# A helical minibinder against a Pseudomonas LytTR family protein

The starting design was a 63-residue, two-helix minibinder that laid its first helix across strands and loops of the target, a LytTR family transcriptional regulator DNA-binding domain-containing protein from Pseudomonas.

Target sequence: MELHRYSKNHRLKPEQVEASEFIIFWAEHKFVCGLDADGVEWLLVDGHTLKEILANTLGFVRIHRRMIVKVDAIDHLVARTPPGGSRETYCMVGERELQISRQCRSGVKAQYRLSVSTRRATTEKPA

Starting binder sequence: QEPLTEQEIKYGYLYLEWLARMTGKDAAAMTSGEERRRYVEEMQRHMAEIARELEEAARRLAQ

A model of the two together, with the target as the first chain:
Amino acid sequence: MELHRYSKNHRLKPEQVEASEFIIFWAEHKFVCGLDADGVEWLLVDGHTLKEILANTLGFVRIHRRMIVKVDAIDHLVARTPPGGSRETYCMVGERELQISRQCRSGVKAQYRLSVSTRRATTEKPA
Amino acid sequence: QEPLTEQEIKYGYLYLEWLARMTGKDAAAMTSGEERRRYVEEMQRHMAEIARELEEAARRLAQ
Repeated sequence: MELHRYSKNHRLKPEQVEASEFIIFWAEHKFVCGLDADGVEWLLVDGHTLKEILANTLGFVRIHRRMIVKVDAIDHLVARTPPGGSRETYCMVGERELQISRQCRSGVKAQYRLSVSTRRATTEKPA
Repeated sequence: QEPLTEQEIKYGYLYLEWLARMTGKDAAAMTSGEERRRYVEEMQRHMAEIARELEEAARRLAQ
């Protein structure tokens, strides 16, 4: 999927980019933003939505209502139960610890397991 | 170089708003008040330049 983003060099003309160049998309206030593989944050052109990006780009999973993550960029999952609290699940993306909403946990776990299994399955796939 | 369209000017004002929010977030993370002030002043000058460019582009469209 092609997206348009504002240049980090403060040019007013948007530039075209493939959605696959990003590892995280999120909505903040009225903005939709992306983090690229180099850790640089970008503002997307008005009109792009997380729903649109998720529907039209392979390899992303929603982790909560305002954020989607590239599955292959997830290093691992972490679960913690704070004292007196409920179990919390996070995905680790680089140095970022991103909380996964309760409603998104099963989907994220399934996509993460498939991603890891696909890498291993290339050497042990049954006929 | 092609002049900005009406839609590109609207996106430019959105971008300016986003820059202001990012400046505030980055400044809040700074531990030195001197560093923070210098950073904010630099970013305010940059945002003022963008605002002038957008105003000029808008005036050209109104002709």

The first helix covered target Tyr6, Phe31 and Leu43, flanked by salt bridges to target Lys13, Glu28 and Lys30. The second leaned against the target loop bearing His10 and Leu12.

All structures and outcomes here came from computation rather than measurement. Each variant mutated the best binder so far, called the reference, and was compared with it.

## p.Leu54Lys

Binder Leu54, on the second helix, rested against target Leu12. Lysine came out behind in the prediction, and the variant could not be placed reliably. A charged group probably suited this hydrophobic contact poorly.

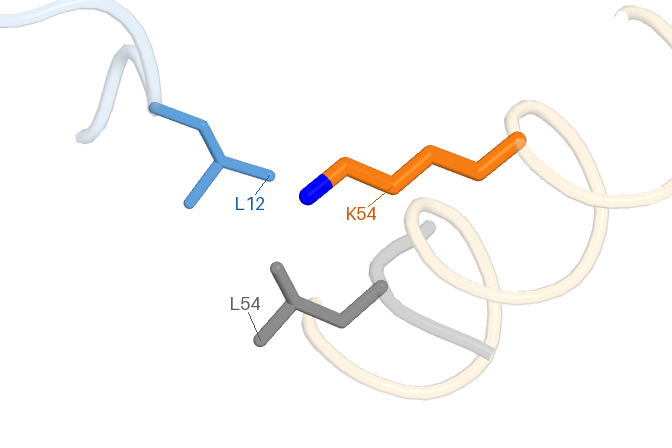
The p.Leu54Lys variant overlaid on the reference pose, with the old side chain gray, the new one orange and target Leu12 blue. The close-ups each come from a single predicted structure, whose polar contacts are dashed; the text follows the consensus of the predictions, so the two can differ.

## p.Tyr15Phe/p.Glu17Ser

Binder Tyr15 touched target Tyr6 and Leu43 and hydrogen-bonded to the Ser7 backbone, while binder Glu17 met target Phe31 and paired with Lys30. The variant was inferior by the score, its position uncertain. Losing the hydroxyl, the charge or both could have been responsible.

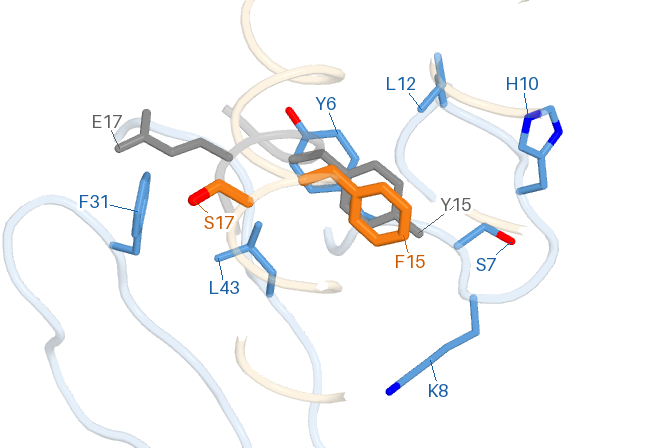
The p.Tyr15Phe/p.Glu17Ser mutations with target Tyr6, Ser7, Lys8, His10, Leu12, Phe31 and Leu43.

## p.Glu17Arg

This mutation reversed the charge that paired with target Lys30. It was expected to reduce affinity. No dependable complex emerged, but exchanging a salt bridge for two neighboring positive charges was a plausible cause.

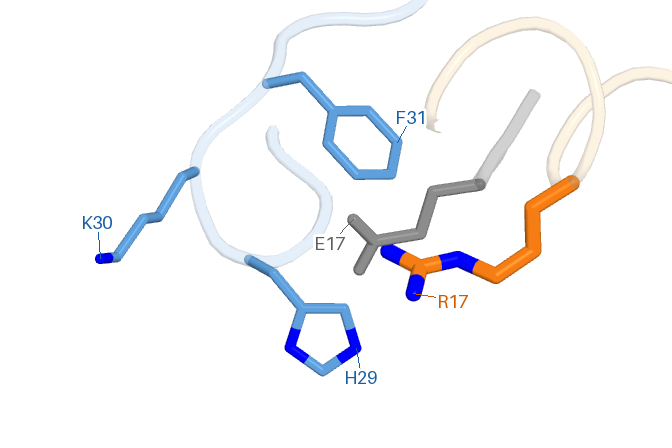
The p.Glu17Arg mutation beside target His29, Lys30 and Phe31.

## p.Tyr11Ala

Binder Tyr11 lay against target Tyr6, Val45 and Asp46, with hydrogen bonds to Tyr6 and the Asp46 backbone. Alanine left the prediction about level and was not kept. It only grazed Tyr6, and binder Leu4 lost target Leu12, but binder Leu19 and Asp26 reached target Lys8, perhaps compensating.

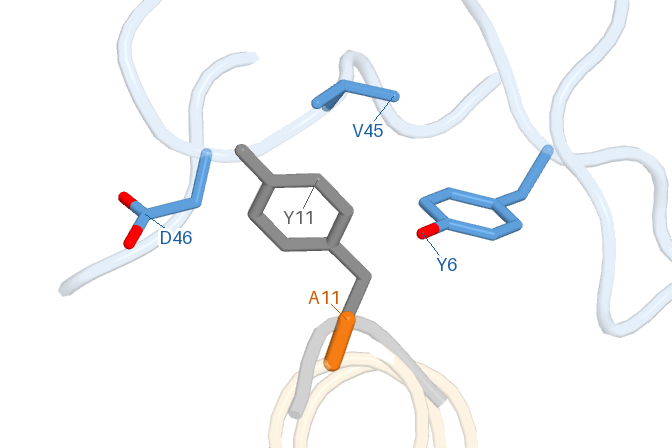
The p.Tyr11Ala mutation with target Tyr6, Val45 and Asp46.

## p.Tyr11Asp/p.Tyr15Trp

Both binder tyrosines that contacted target Tyr6 changed together, one to a small acid and the other to a larger aromatic. The variant came out far ahead in the prediction and became the reference.

Trp15 preserved the contacts with target Tyr6, Leu43 and the Ser7 backbone while extending to His10, Arg11 and Leu12. Binder Asp11 touched target Tyr6 and Val45 and hydrogen-bonded to the Asp46 backbone, despite their like charges. Binder Trp18 also gained target Ser7 and Lys8, and binder Leu19 gained Lys8. The indole plausibly filled the space along this loop better while still donating a hydrogen bond, although neither mutation was tested alone.

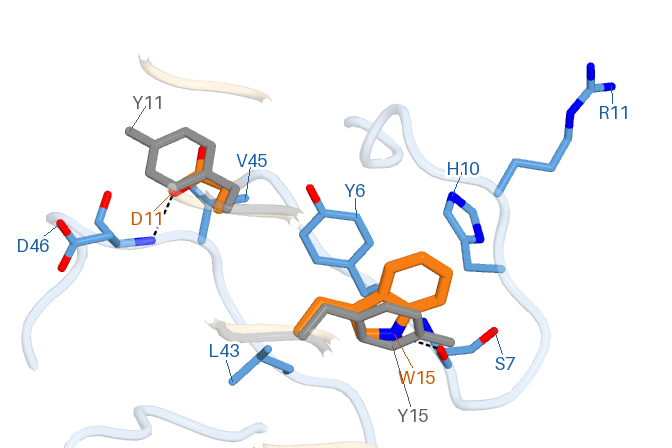
The p.Tyr11Asp/p.Tyr15Trp mutations among target Tyr6, Ser7, His10, Arg11, Leu43, Val45 and Asp46.

## p.Asp26Gln

In the new reference, binder Asp26 formed a salt bridge with target Lys8. Glutamine was expected to hurt greatly, and the binding mode became uncertain. A neutral amide probably could not replace the charge pairing.

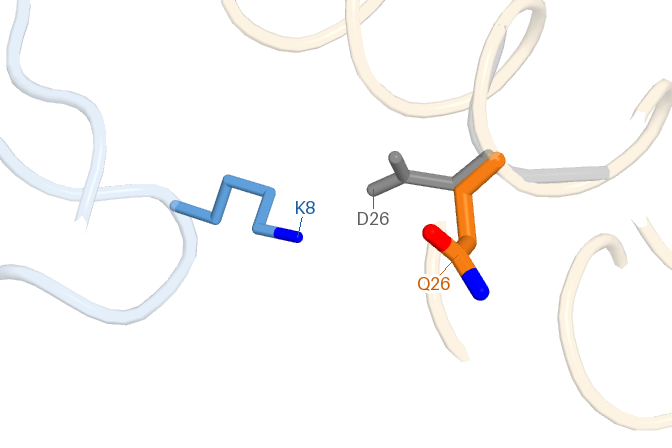
The p.Asp26Gln variant overlaid on the reference pose near target Lys8.

## p.His46Ser/p.Glu53Ala

On the binder's second helix, His46 hydrogen-bonded to the backbone of target Lys8, and Glu53 leaned on target Leu12. Shortening both was far inferior by the score. No trustworthy placement remained; the helix may have lost support against the loop, but the two effects could not be separated.

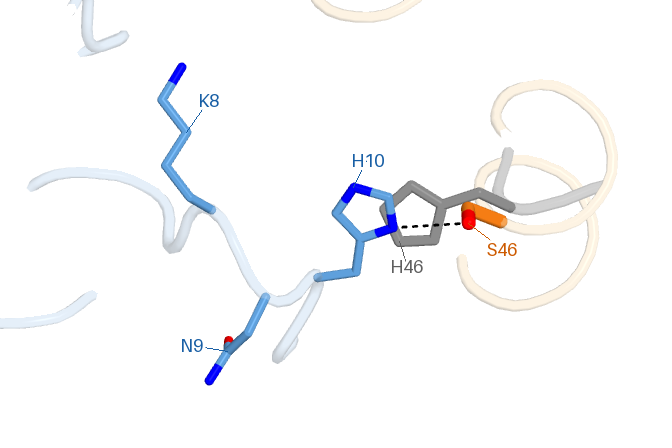
The p.His46Ser mutation with target Lys8, Asn9 and His10.

## p.Glu8Tyr/p.Trp18Met

Binder Glu8 paired with target Lys13, while binder Trp18 spread over target Ser7, Lys8, Phe31, Glu41, Trp42 and Leu43. The prediction put this variant far behind, without a reliable orientation. Removing a salt bridge and a broad aromatic face together offered two likely explanations.

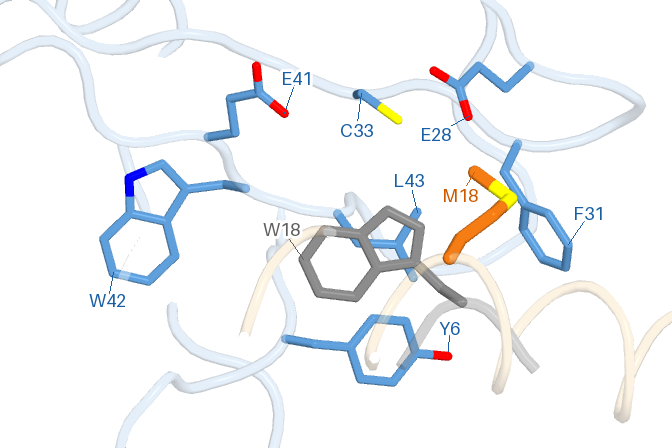
The p.Trp18Met mutation amid target Tyr6, Glu28, Phe31, Cys33, Glu41, Trp42 and Leu43.

## p.Gly12Tyr

Binder Gly12 just brushed target Tyr6. Tyrosine here was expected to reduce affinity sharply. The complex could not be modelled with confidence, but there was probably too little room for a ring.

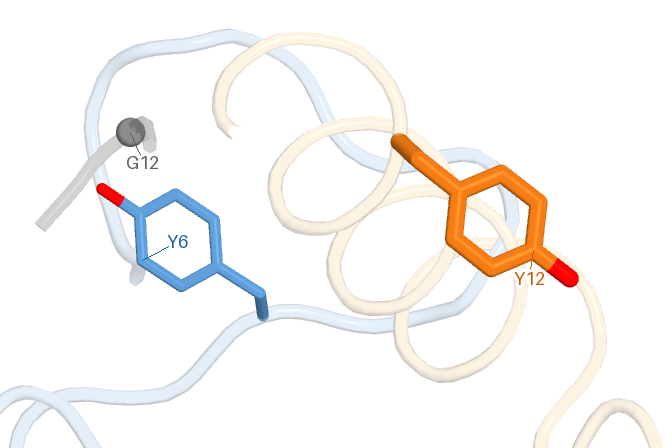
The p.Gly12Tyr variant overlaid on the reference pose beside target Tyr6.

## p.Arg21Tyr

Binder Arg21 made a salt bridge with target Glu28, hydrogen-bonded to His29 and lay against His29 and Phe31. Tyrosine was far superior by the score and was carried forward.

Tyr21 contacted all three residues and hydrogen-bonded to Glu28. Binder Leu14 traded target Lys30 for Val45, and binder Asp11 lost target Tyr6. A rigid ring with a polar tip apparently suited this partly aromatic patch better than a flexible cation.

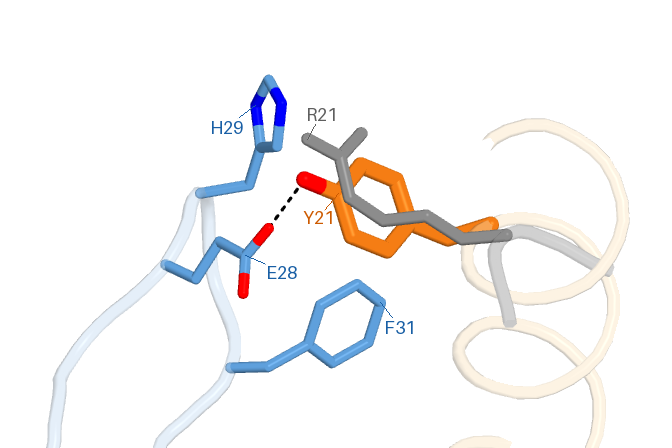
The p.Arg21Tyr mutation with target Glu28, His29 and Phe31.

## p.Leu19Phe

Binder Leu19 sat against target Lys8. Phenylalanine made little predicted difference, so leucine stayed. The ring kept that contact, and shifts elsewhere may have cancelled out: binder Trp15, for instance, gained target Lys8 but lost Arg11 and Leu12.

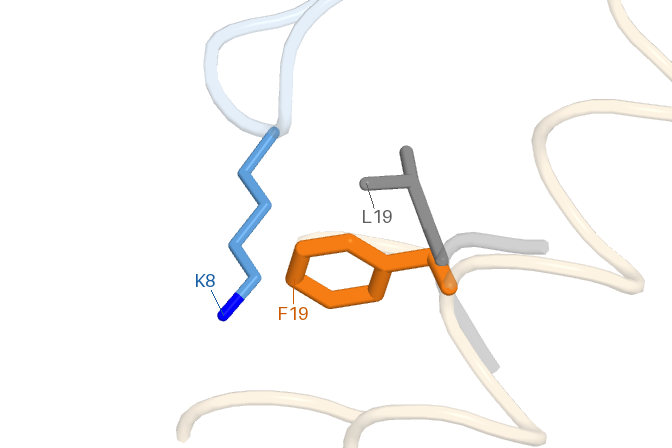
The p.Leu19Phe mutation next to target Lys8.

## p.Glu2Gln

Glu2, in the binder's N-terminal loop, paired with target Lys13. The variant was roughly tied by the score and was not adopted. Gln2 made no lasting contact, suggesting that this bridge was dispensable, perhaps because binder Glu8 also engaged that lysine.

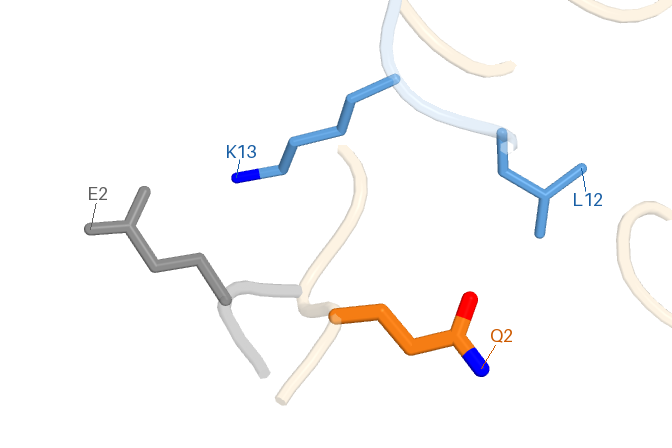
The p.Glu2Gln mutation with target Leu12 and Lys13.

## p.Trp15Ile/p.Asp26Tyr

Binder Trp15 spanned target Tyr6, Leu43 and the loop from Ser7 to Leu12, where binder Asp26 paired with target Lys8. Replacing both was expected to hurt. Ile15 reached only target Tyr6 and Val45, and Tyr26 scarcely met target Glu41. Lost packing, hydrogen bonding and charge pairing along the loop could each have contributed.

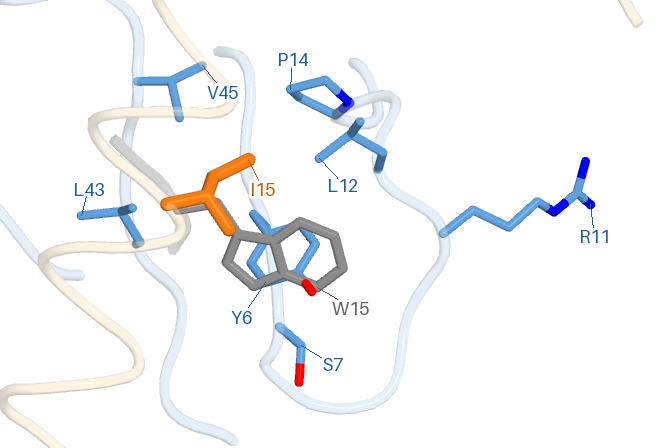
The p.Trp15Ile mutation among target Tyr6, Ser7, Arg11, Leu12, Pro14, Leu43 and Val45.

## p.Tyr39Asp/p.Ile50Leu

Binder Tyr39 had no persistent target contact, and binder Ile50 only skimmed target Leu12. This pair came out behind in the prediction. Leu50 settled against Leu12, Asp39 remained unengaged and binder Asp11 regained target Tyr6, so the contacts did not explain the loss.

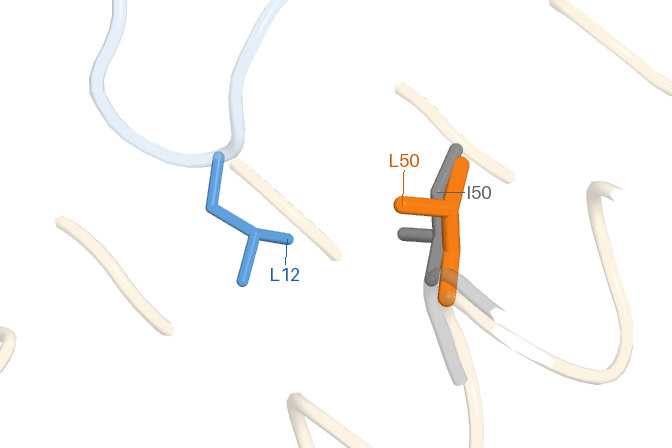
The p.Ile50Leu mutation beside target Leu12.

## p.Glu17Asp

This mutation shortened the binder acid that met target Lys30 and Phe31. Expected affinity was essentially unchanged, and the reference stood. Asp17 retained both partners, including the salt bridge. Taken with the serine and arginine variants, this suggested that charge mattered more than length.

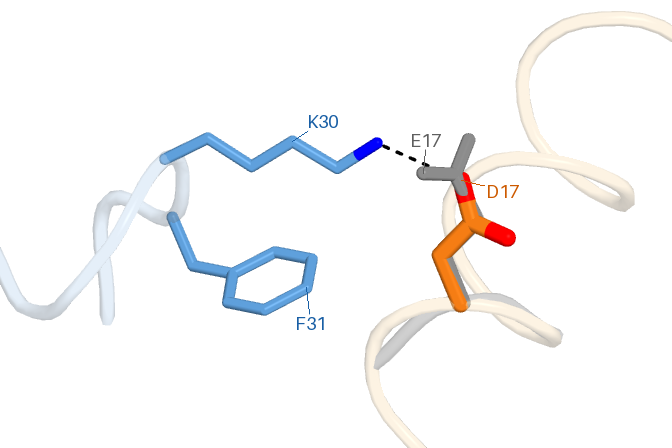
The p.Glu17Asp mutation with target Lys30 and Phe31.

## p.His46Ala

Binder His46, hydrogen-bonded to the backbone of target Lys8, was now changed alone. Alanine came out about even in the prediction and was not retained. It had no stable target contact, but binder Glu49, Ile50 and Glu53 engaged target His10, possibly compensating. The earlier p.His46Ser/p.Glu53Ala result therefore probably involved more than losing histidine.

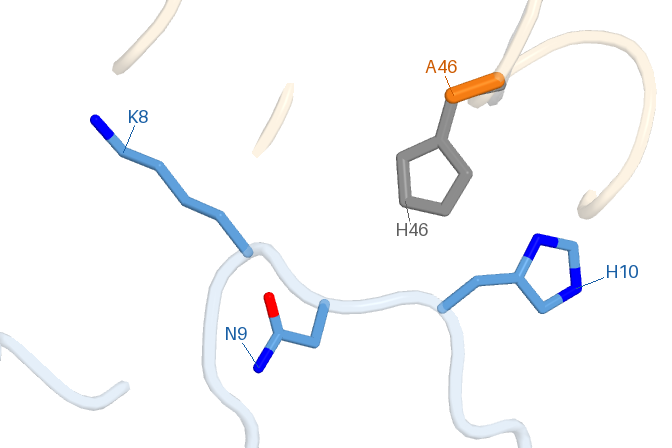
The p.His46Ala mutation with target Lys8, Asn9 and His10.

## The final design and what the target wanted

The best design carried p.Tyr11Asp/p.Tyr15Trp/p.Arg21Tyr and was far superior to the start by the score, with a confidently predicted interface.

Final binder sequence: QEPLTEQEIKDGYLWLEWLAYMTGKDAAAMTSGEERRRYVEEMQRHMAEIARELEEAARRLAQ

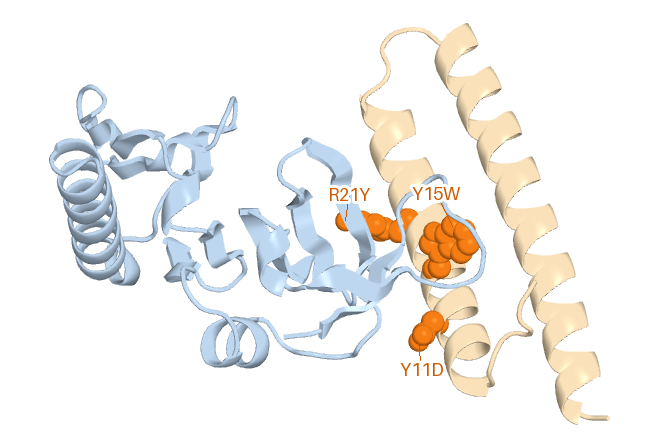
The final complex, with the target pale blue, the binder pale orange and the p.Tyr11Asp/p.Tyr15Trp/p.Arg21Tyr side chains as orange spheres.

The predictions favored an aromatic face on the binder's first helix: Trp15 against target Tyr6, Leu43 and the adjoining loop, Trp18 across target Lys8, Phe31 and Leu43, and Tyr21 at target Glu28, His29 and Phe31. Of these, only Tyr21 was tested in isolation. Around that face they favored acids at binder positions 17 and 26, and probably 8, facing target Lys30, Lys8 and Lys13 respectively, with hydrophobic binder Leu54 against target Leu12.

Binder positions 2, 11, 19 and 46 tolerated the single substitutions tried. The predictions argued against bulk at position 12, positive charge at 17 or 54 and loss of the acid at 26, and, less conclusively, against smaller side chains at 15 and 18.